# Side-chain replacements in a minibinder against a BlaI/MecI/CopY regulator

The target is a bacterial transcriptional regulator of the BlaI/MecI/CopY family.

Target sequence: MSTTQMIDKSESQSPMLSRRERQVMDILHRRGVATVAEIITDLPDPPTYSAVRSILRILGEKELIRHKEDGPRYVYFPAEPTEMARDDVLAHVVRTYFAGSPEQAVTALLRMSDTEIDATEIEKLRSTIRRARQSGK

Starting binder, the first reference: SEEEEEEREIEEVREILLRIFEKNEEKIVNDLVYFALFVEVSGIALGLDSEITRRFLRRIAKAIDDEEELRRILREFVELIQ

Predicted starting complex, target first:
């Protein structure tokens, strides 16, 4: 049995990632989950949106990250997230829902509900959420 | 007054959210996306500090497959917003 097999296993621990790929992985581990826009915000000397998407595709092909479609956006996260990152994934998915449109979030809630709510009550809920979002809550 | 009107609007929204809970408690407990939406919508609409709702969402995620803990978390959240 050659030592080369043991060394090859050790080399799988070495960076097989470009500098940009490692920077993106560090951001995803730190955040737990992120959109492309959030990754760009954290990158030093950020590349183009298209370049970040290419990096994410490569990391996905290497099985280091996963993604989930959430309306018009993808969210990305490490394939083996830390314990804290797993606890925040649900929160991030829900907040991504709200960041896009409070009306979509209210509609999703009401579609899951067996409660009769008239159009006036629906609009009060939607307008209250829009006002709360404008105040930074 | 404007302050009284805003308080009345918030109270009406609270009633809507409590009605949703009363009619859908078991569905909420059994669907984590629904639960998370209920917590986040309620928190924003009723002016809860976002760190409070984030902590509830973390507890929900950790309690996956623990229906009794999920029910306890939901009832604690509802008690908070009443």
């Amino acid at each position: 049995m050659s030592t080369t097999q043991m060394i090859d296993k050790s080399e799988s621990q070495s960076p097989m990632l470009s500098r940009r790929e490692r920077q993106v992985m560090d951001i995803l581990h730190r955040r737990g989950v992120a959109t492309v826009a959030e990754i760009i915000t954290d990158l030093p000397d950020p590349p183009t949106y298209s370049a970040v998407r290419s990096i994410l595709r490569i990391l996905g092909e290497k099985e280091l990250i996963r993604h989930k479609e959430d309306g018009p956006r993808y969210v990305y996260f490490p394939a083996e997230p830390t314990e804290m990152a797993r606890d925040d994934v649900l929160a991030h998915v829900v907040r991504t829902y709200f960041a896009g449109s409070p009306e979509q979030a209210v509609t999703a809630l009401l579609r899951m509900s067996d409660t009769e709510i008239d159009a006036t009550e629906i609009e009060k809920l939607r307008s209250t959420i829009r006002r709360a979002r404008q105040s930074g809550k | 007054s404007e302050e009284e009107e805003e308080e009345r609007e918030i109270e009406e929204v609270r009633e809507i959210l409590l009605r949703i809970f009363e009619k859908n408690e078991e569905k909420i407990v059994n669907d984590l996306v629904y639960f998370a939406l209920f917590v986040e919508v309620s928190g924003i609409a009723l002016g809860l500090d976002s760190e409070i709702t984030r902590r509830f969402l973390r507890r929900i995620a950790k309690a996956i497959d623990d229906e009794e803990e999920l029910r306890r978390i939901l009832r604690e959240f509802v008690e908070l917003i009443q």

Every structure here is modelled, and every verdict on binding is a prediction computed from those models, not a measurement.

## 1. Y34F + R54M + K62E

Mutant: Y34F + R54M + K62E; predicted classification: affinity-neutral. On binder helix 2, Phe34 keeps tyrosine's contacts with target Leu109, Met112 and Ser113 but lacks the hydroxyl that hydrogen-bonds to Ser113. Binder Asn24 gains a bond to that serine, perhaps compensating. Positions 54 and 62, on helix 3, make no lasting contact before or after. The reference stands.

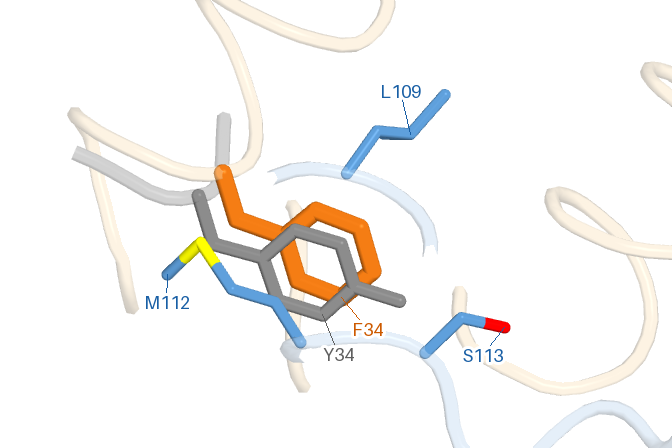
Y34F beside target Leu109, Met112 and Ser113, with the old side chain gray, the new one orange and target residues blue. The close-ups each come from a single predicted structure, whose polar contacts are dashed; some don't hold up in repeat predictions, and the text doesn't count them.

## 2. I64E

The I64E variant is predicted to bind the target worse. Ile64, in a binder loop, has no steady partner, whereas glutamate forms a salt bridge with target Arg86. The contacts do not explain the decline, though an exposed ion pair often gains little over contact with water. The replacement is dropped.

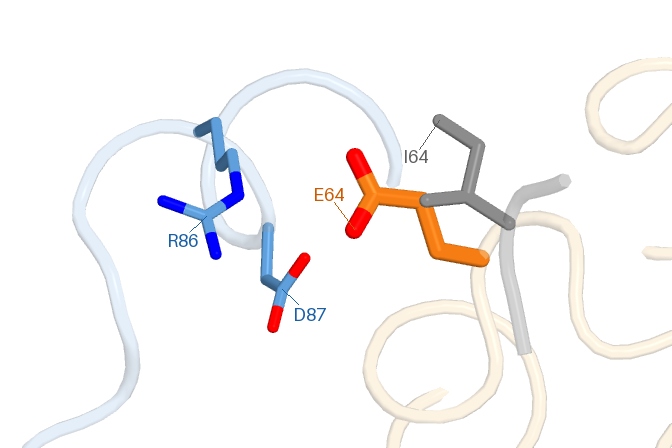
I64E with target Arg86 and Asp87.

## 3. V33E

In the V33E variant, the modelled bond with the target is weaker than in the reference. Val33, on binder helix 2, only grazes target Met112. Glutamate reaches target Val93, Tyr97 and Met112 and hydrogen-bonds to the tyrosine, while binder Ala36 loses target Leu90. Placing a charge among these largely nonpolar groups probably costs more than the bond repays. Valine stays.

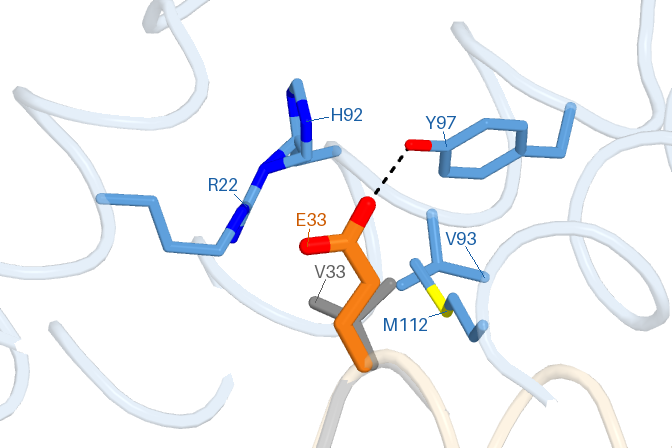
V33E near target Val93, Tyr97 and Met112, with the old binder superimposed on the new pose.

## 4. L57F

Mutant: L57F; predicted classification: affinity-neutral. Leu57, on binder helix 3, brushes target Asp87, while the larger phenylalanine rests against target Leu90. The pairing is chemically reasonable but brings no evident benefit, so leucine remains.

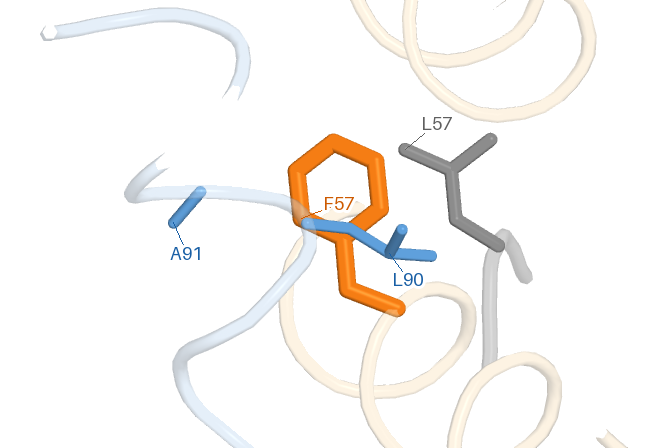
L57F with target Leu90 and Ala91.

## 5. R19I + N24Y + L37F

The R19I + N24Y + L37F variant is predicted to bind far worse and is discarded. It yields no reliable pose, so only the old contacts can guide us. On binder helix 1, Arg19 forms a salt bridge with target Glu121, and Asn24 hydrogen-bonds to target Asp114 and Thr115. On helix 2, Leu37 meets target Ala108 and Met112. Lost polar bonds or crowding by the new rings could be responsible.

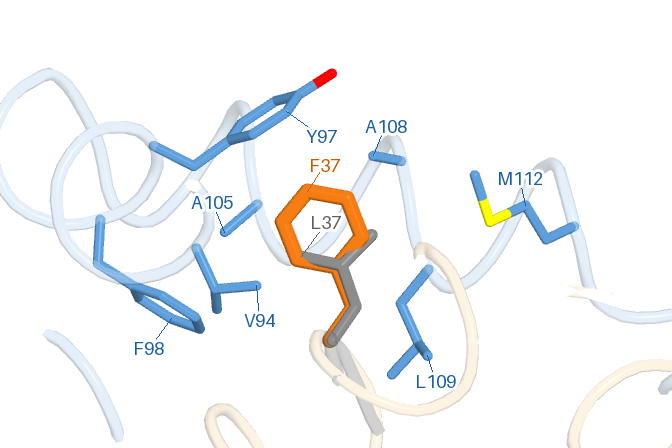
L37F among target Phe98, Ala108, Leu109 and Met112, with the variant superimposed on the earlier pose.

## 6. N24D + Y34M + R54M

In the N24D + Y34M + R54M variant, the bond with the target is predicted to be stronger than in the reference. Binder Asp24 keeps asparagine's hydrogen bonds to target Thr115 and the Asp114 backbone and adds one to Ser113, despite Asp114's nearby negative charge. Flexible Met34 preserves the contacts with target Leu109, Met112 and Ser113. Met54 reaches target Ala91 and Arg95, where arginine had no steady partner.

The credit cannot be divided among the replacements, and all three enter the new reference.

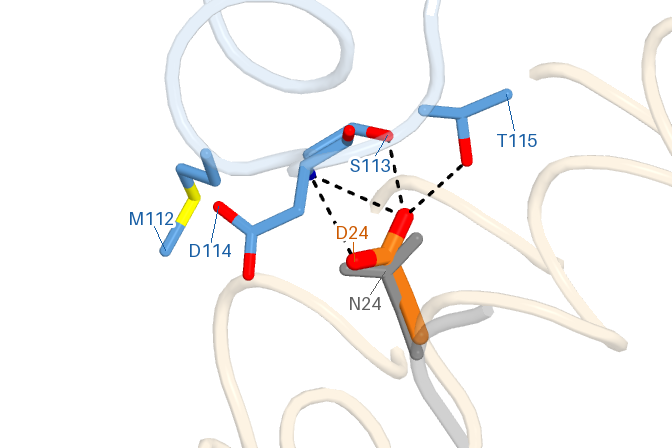
N24D beside target Ser113, Asp114 and Thr115.

## 7. I64E

Mutant: I64E, on the updated reference; predicted classification: affinity-neutral. Neither residue at this binder loop position holds a target contact. Elsewhere, target Phe98 gains binder Leu37 and loses Ile44, while binder Glu40 loses target Val94. These shifts may roughly cancel. The reference is unchanged.

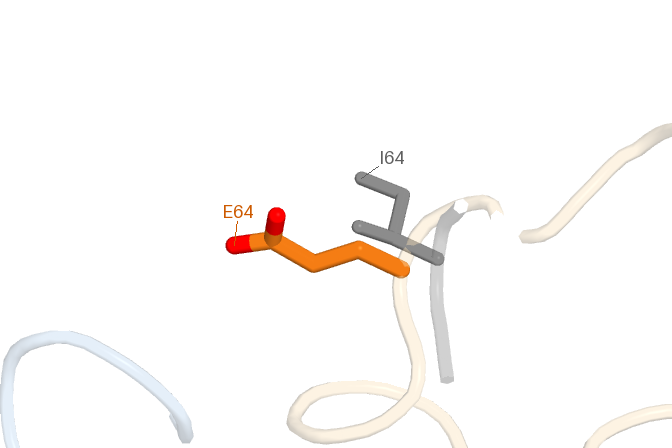
I64E, with no target residue near enough to be drawn.

## 8. K23E

The K23E variant is expected to bind the target about as well. Lysine and glutamate at this spot on binder helix 1 both lie against target Thr115, suggesting that the contact depends little on charge. Lysine is retained.

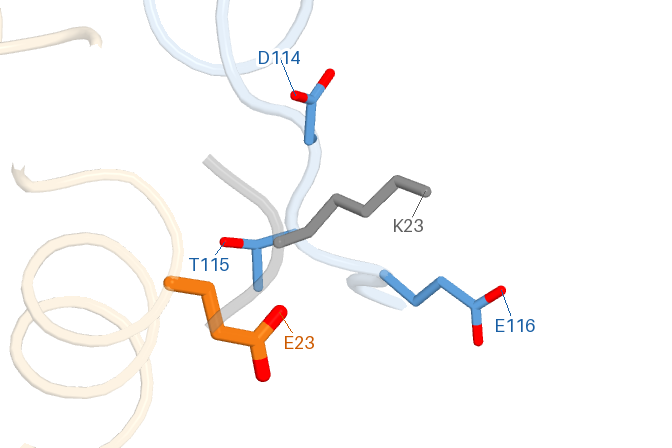
K23E with target Asp114, Thr115 and Glu116.

## 9. L32Y + A61S + K62I

In the L32Y + A61S + K62I variant, the computed bond with the target is about as strong as in the reference. On binder helix 2, Tyr32 leans on target Val89, whereas leucine only skimmed Leu90. On helix 3, Ala61 and Lys62 both touched target Asp87, but their successors make just glancing contacts. Gains and losses may balance, and nothing is carried forward.

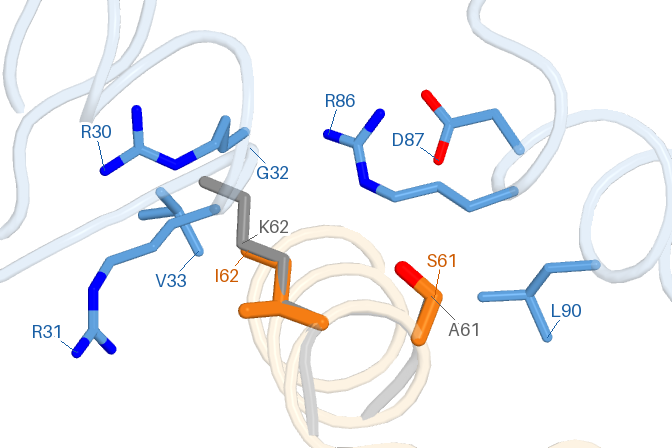
A61S and K62I near target Arg86, Asp87 and Leu90, with the old binder superimposed on the new pose.

## 10. M34Y + L57V + A61P

Mutant: M34Y + L57V + A61P; predicted classification: affinity-reducing. Binder Tyr34 meets the same target residues as methionine, but shorter Val57 loses leucine's contact with target Ala91. Pro61 adds target Leu90, although proline can strain a helix. Binder Asp24 also loses its hydrogen bond to target Thr115, and Leu37 leaves target Leu109. No single cause is isolated, and the reference stands.

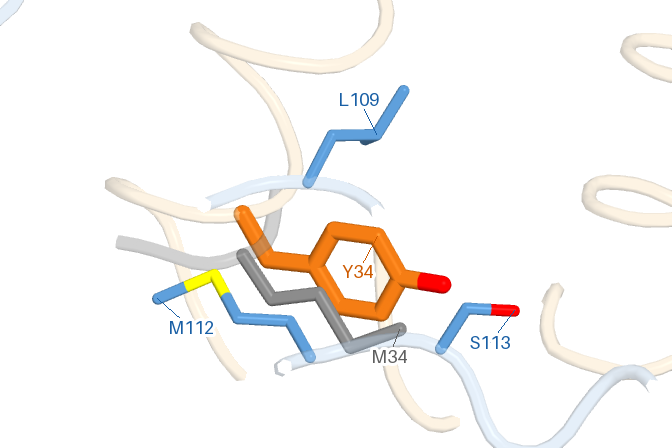
M34Y beside target Leu109, Met112 and Ser113.

## 11. E40I

The E40I variant is predicted to bind the target better. Glu40, on binder helix 2, forms a salt bridge with target Arg95 but also sits against nonpolar Val94 and Phe98. Isoleucine gives up the bridge and nestles against target Val93 and Phe98. Binder Ser50 and Thr53 now reach Phe98 too, and Ile44 meets target Pro102, though contacts with target Leu90 and Asp87 are lost.

An uncharged side chain of this shape appears to let the binder close around the Phe98 ring. This mutant becomes the reference.

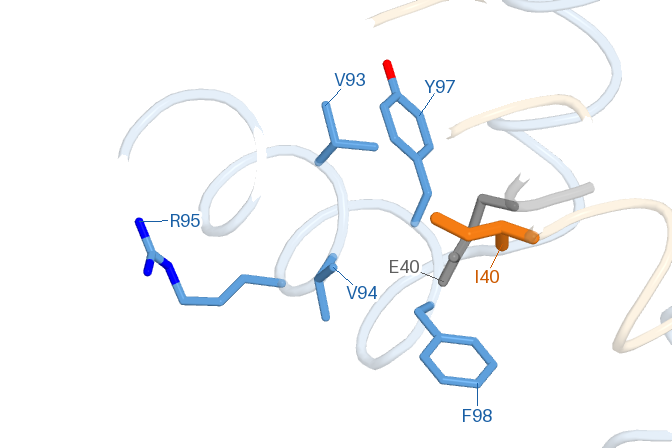
E40I with target Val93, Val94, Arg95 and Phe98.

## 12. M34L

In the M34L variant, the modelled bond with the target is weaker than in the reference. Binder Met34 spans target Leu109, Met112 and Ser113, whereas leucine keeps only Met112. Binder Phe38 also loses target Leu109. Both side chains are hydrophobic, so leucine's shorter, branched shape is the likely problem. Methionine stays.

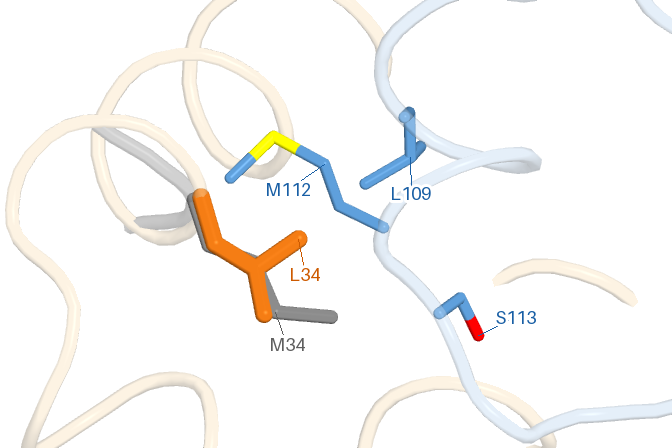
M34L beside target Leu109, Met112 and Ser113.

## 13. I16N + V33I + A61Y

Mutant: I16N + V33I + A61Y; predicted classification: strongly affinity-reducing. The model finds no trustworthy pose. In the reference, Ile16 on binder helix 1 lies against target Ile117 and Glu121, while binder Val33 and Ala61 hardly reach the target. Polar asparagine may spoil a nonpolar contact, or the larger residues may crowd the interface. None is kept.

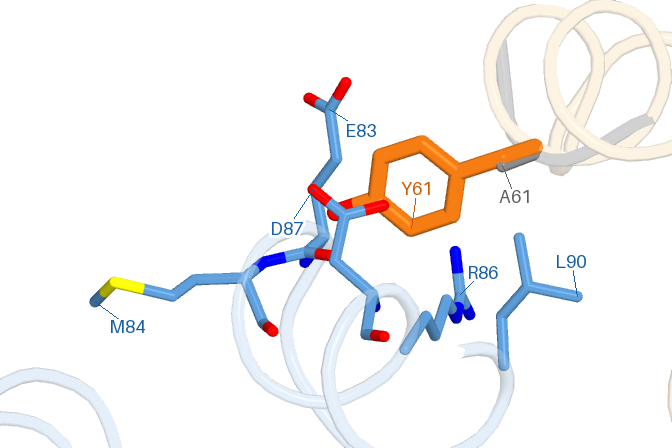
A61Y near target Arg86, Asp87 and Leu90, with the variant superimposed on the earlier pose.

## 14. M34F + I40L + D65G

The M34F + I40L + D65G variant is predicted to bind worse. Binder Phe34 keeps methionine's partners, but Leu40 trades target Phe98 for Tyr97, and Gly65 removes a binder loop's salt bridge to target Arg86. Binder Ser50 and Thr53 lose Phe98, and Ile44 loses target Pro102. The looser fit around Phe98 may contribute, as may the missing bridge. The reference holds.

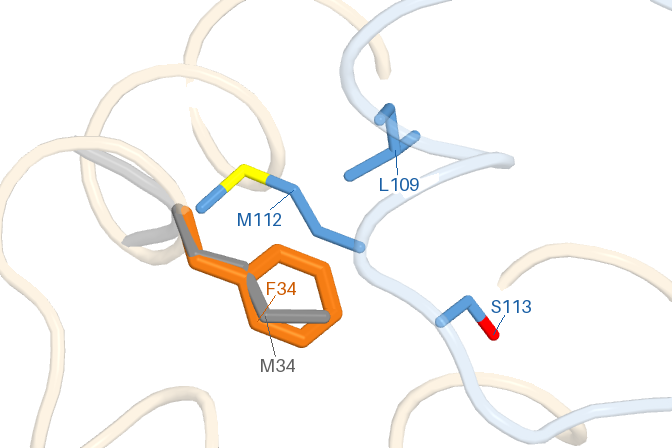
M34F beside target Leu109, Met112 and Ser113, with the old binder superimposed on the new pose.

## 15. E9T + E12R + I40R

In the E9T + E12R + I40R variant, the predicted bond with the target is far weaker than in the reference. On binder helix 1, Glu9 and Glu12 lose their salt bridges to target Arg131 and Lys124, although Arg12 pairs with target Glu121. Arg40 still touches target Phe98, but the pose shifts and binder Ile44 and Ser50 leave that ring. Disturbed charge pairing and a charge on the nonpolar patch are both plausible causes. The mutant is discarded.

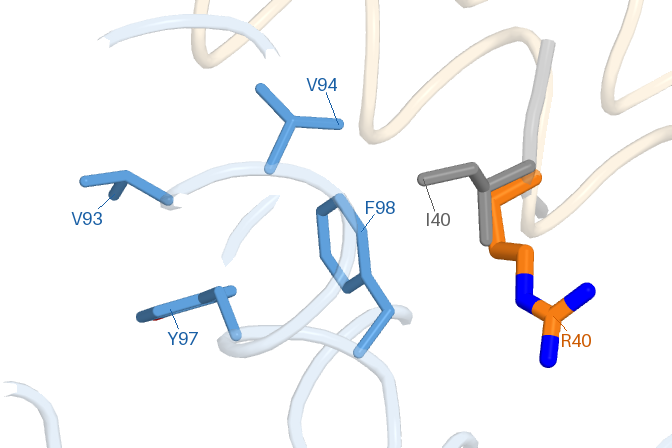
I40R with target Val93, Val94, Tyr97 and Phe98.

## 16. I64E

Mutant: I64E, now alongside Ile40; predicted classification: affinity-enhancing. In this reference, binder Ile64 lies against target Arg86. Glu64 instead hydrogen-bonds to it through the binder backbone. A polar residue may suit that neighbor, but the contacts do not fully explain why this replacement was earlier harmful, then neutral. Its effect seems to depend on the surrounding design. It is carried forward.

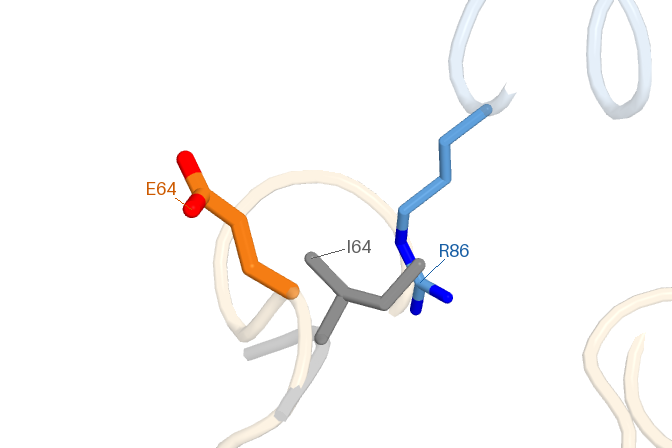
I64E with target Arg86.

## The resulting design and what the target favors

The best design carries N24D + Y34M + E40I + R54M + I64E. It is predicted to bind far better than the starting binder, with a confidently modelled interface.

Final sequence: SEEEEEEREIEEVREILLRIFEKDEEKIVNDLVMFALFVIVSGIALGLDSEITMRFLRRIAKAEDDEEELRRILREFVELIQ

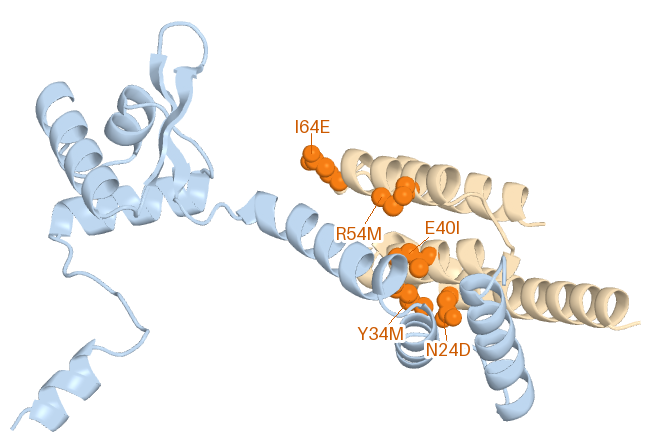
The whole final complex, with the target pale blue, the binder pale orange and side chains that differ from the start as orange spheres.

The predictions favor a nonpolar core on binder helix 2. Leu37, Phe38 and Val41 cover target Leu109, and position 34 needs enough reach to span target Leu109, Met112 and Ser113, as methionine does. Isoleucine is favored at position 40, joining Ile44, Ser50, Thr53 and Met54 around target Phe98.

On helix 1, the favored designs keep nonpolar Val13, Ile16 and Ile20 against the target, along with acidic Glu9 and Glu12 opposite target Arg131 and Lys124, and basic Arg19 opposite target Glu121. A small hydrogen-bonding residue at position 24 suits the target loop from Ser113 to Thr115. Support for these choices comes from modelled contacts and combined replacements, so it is less direct.

Single replacements argue against glutamate at binder positions 33 and 40 and leucine at 34, while position 23 tolerates either charge. Glutamate at 64 is favored only with the other retained replacements in place, and a new salt bridge alone is no assurance of better predicted binding.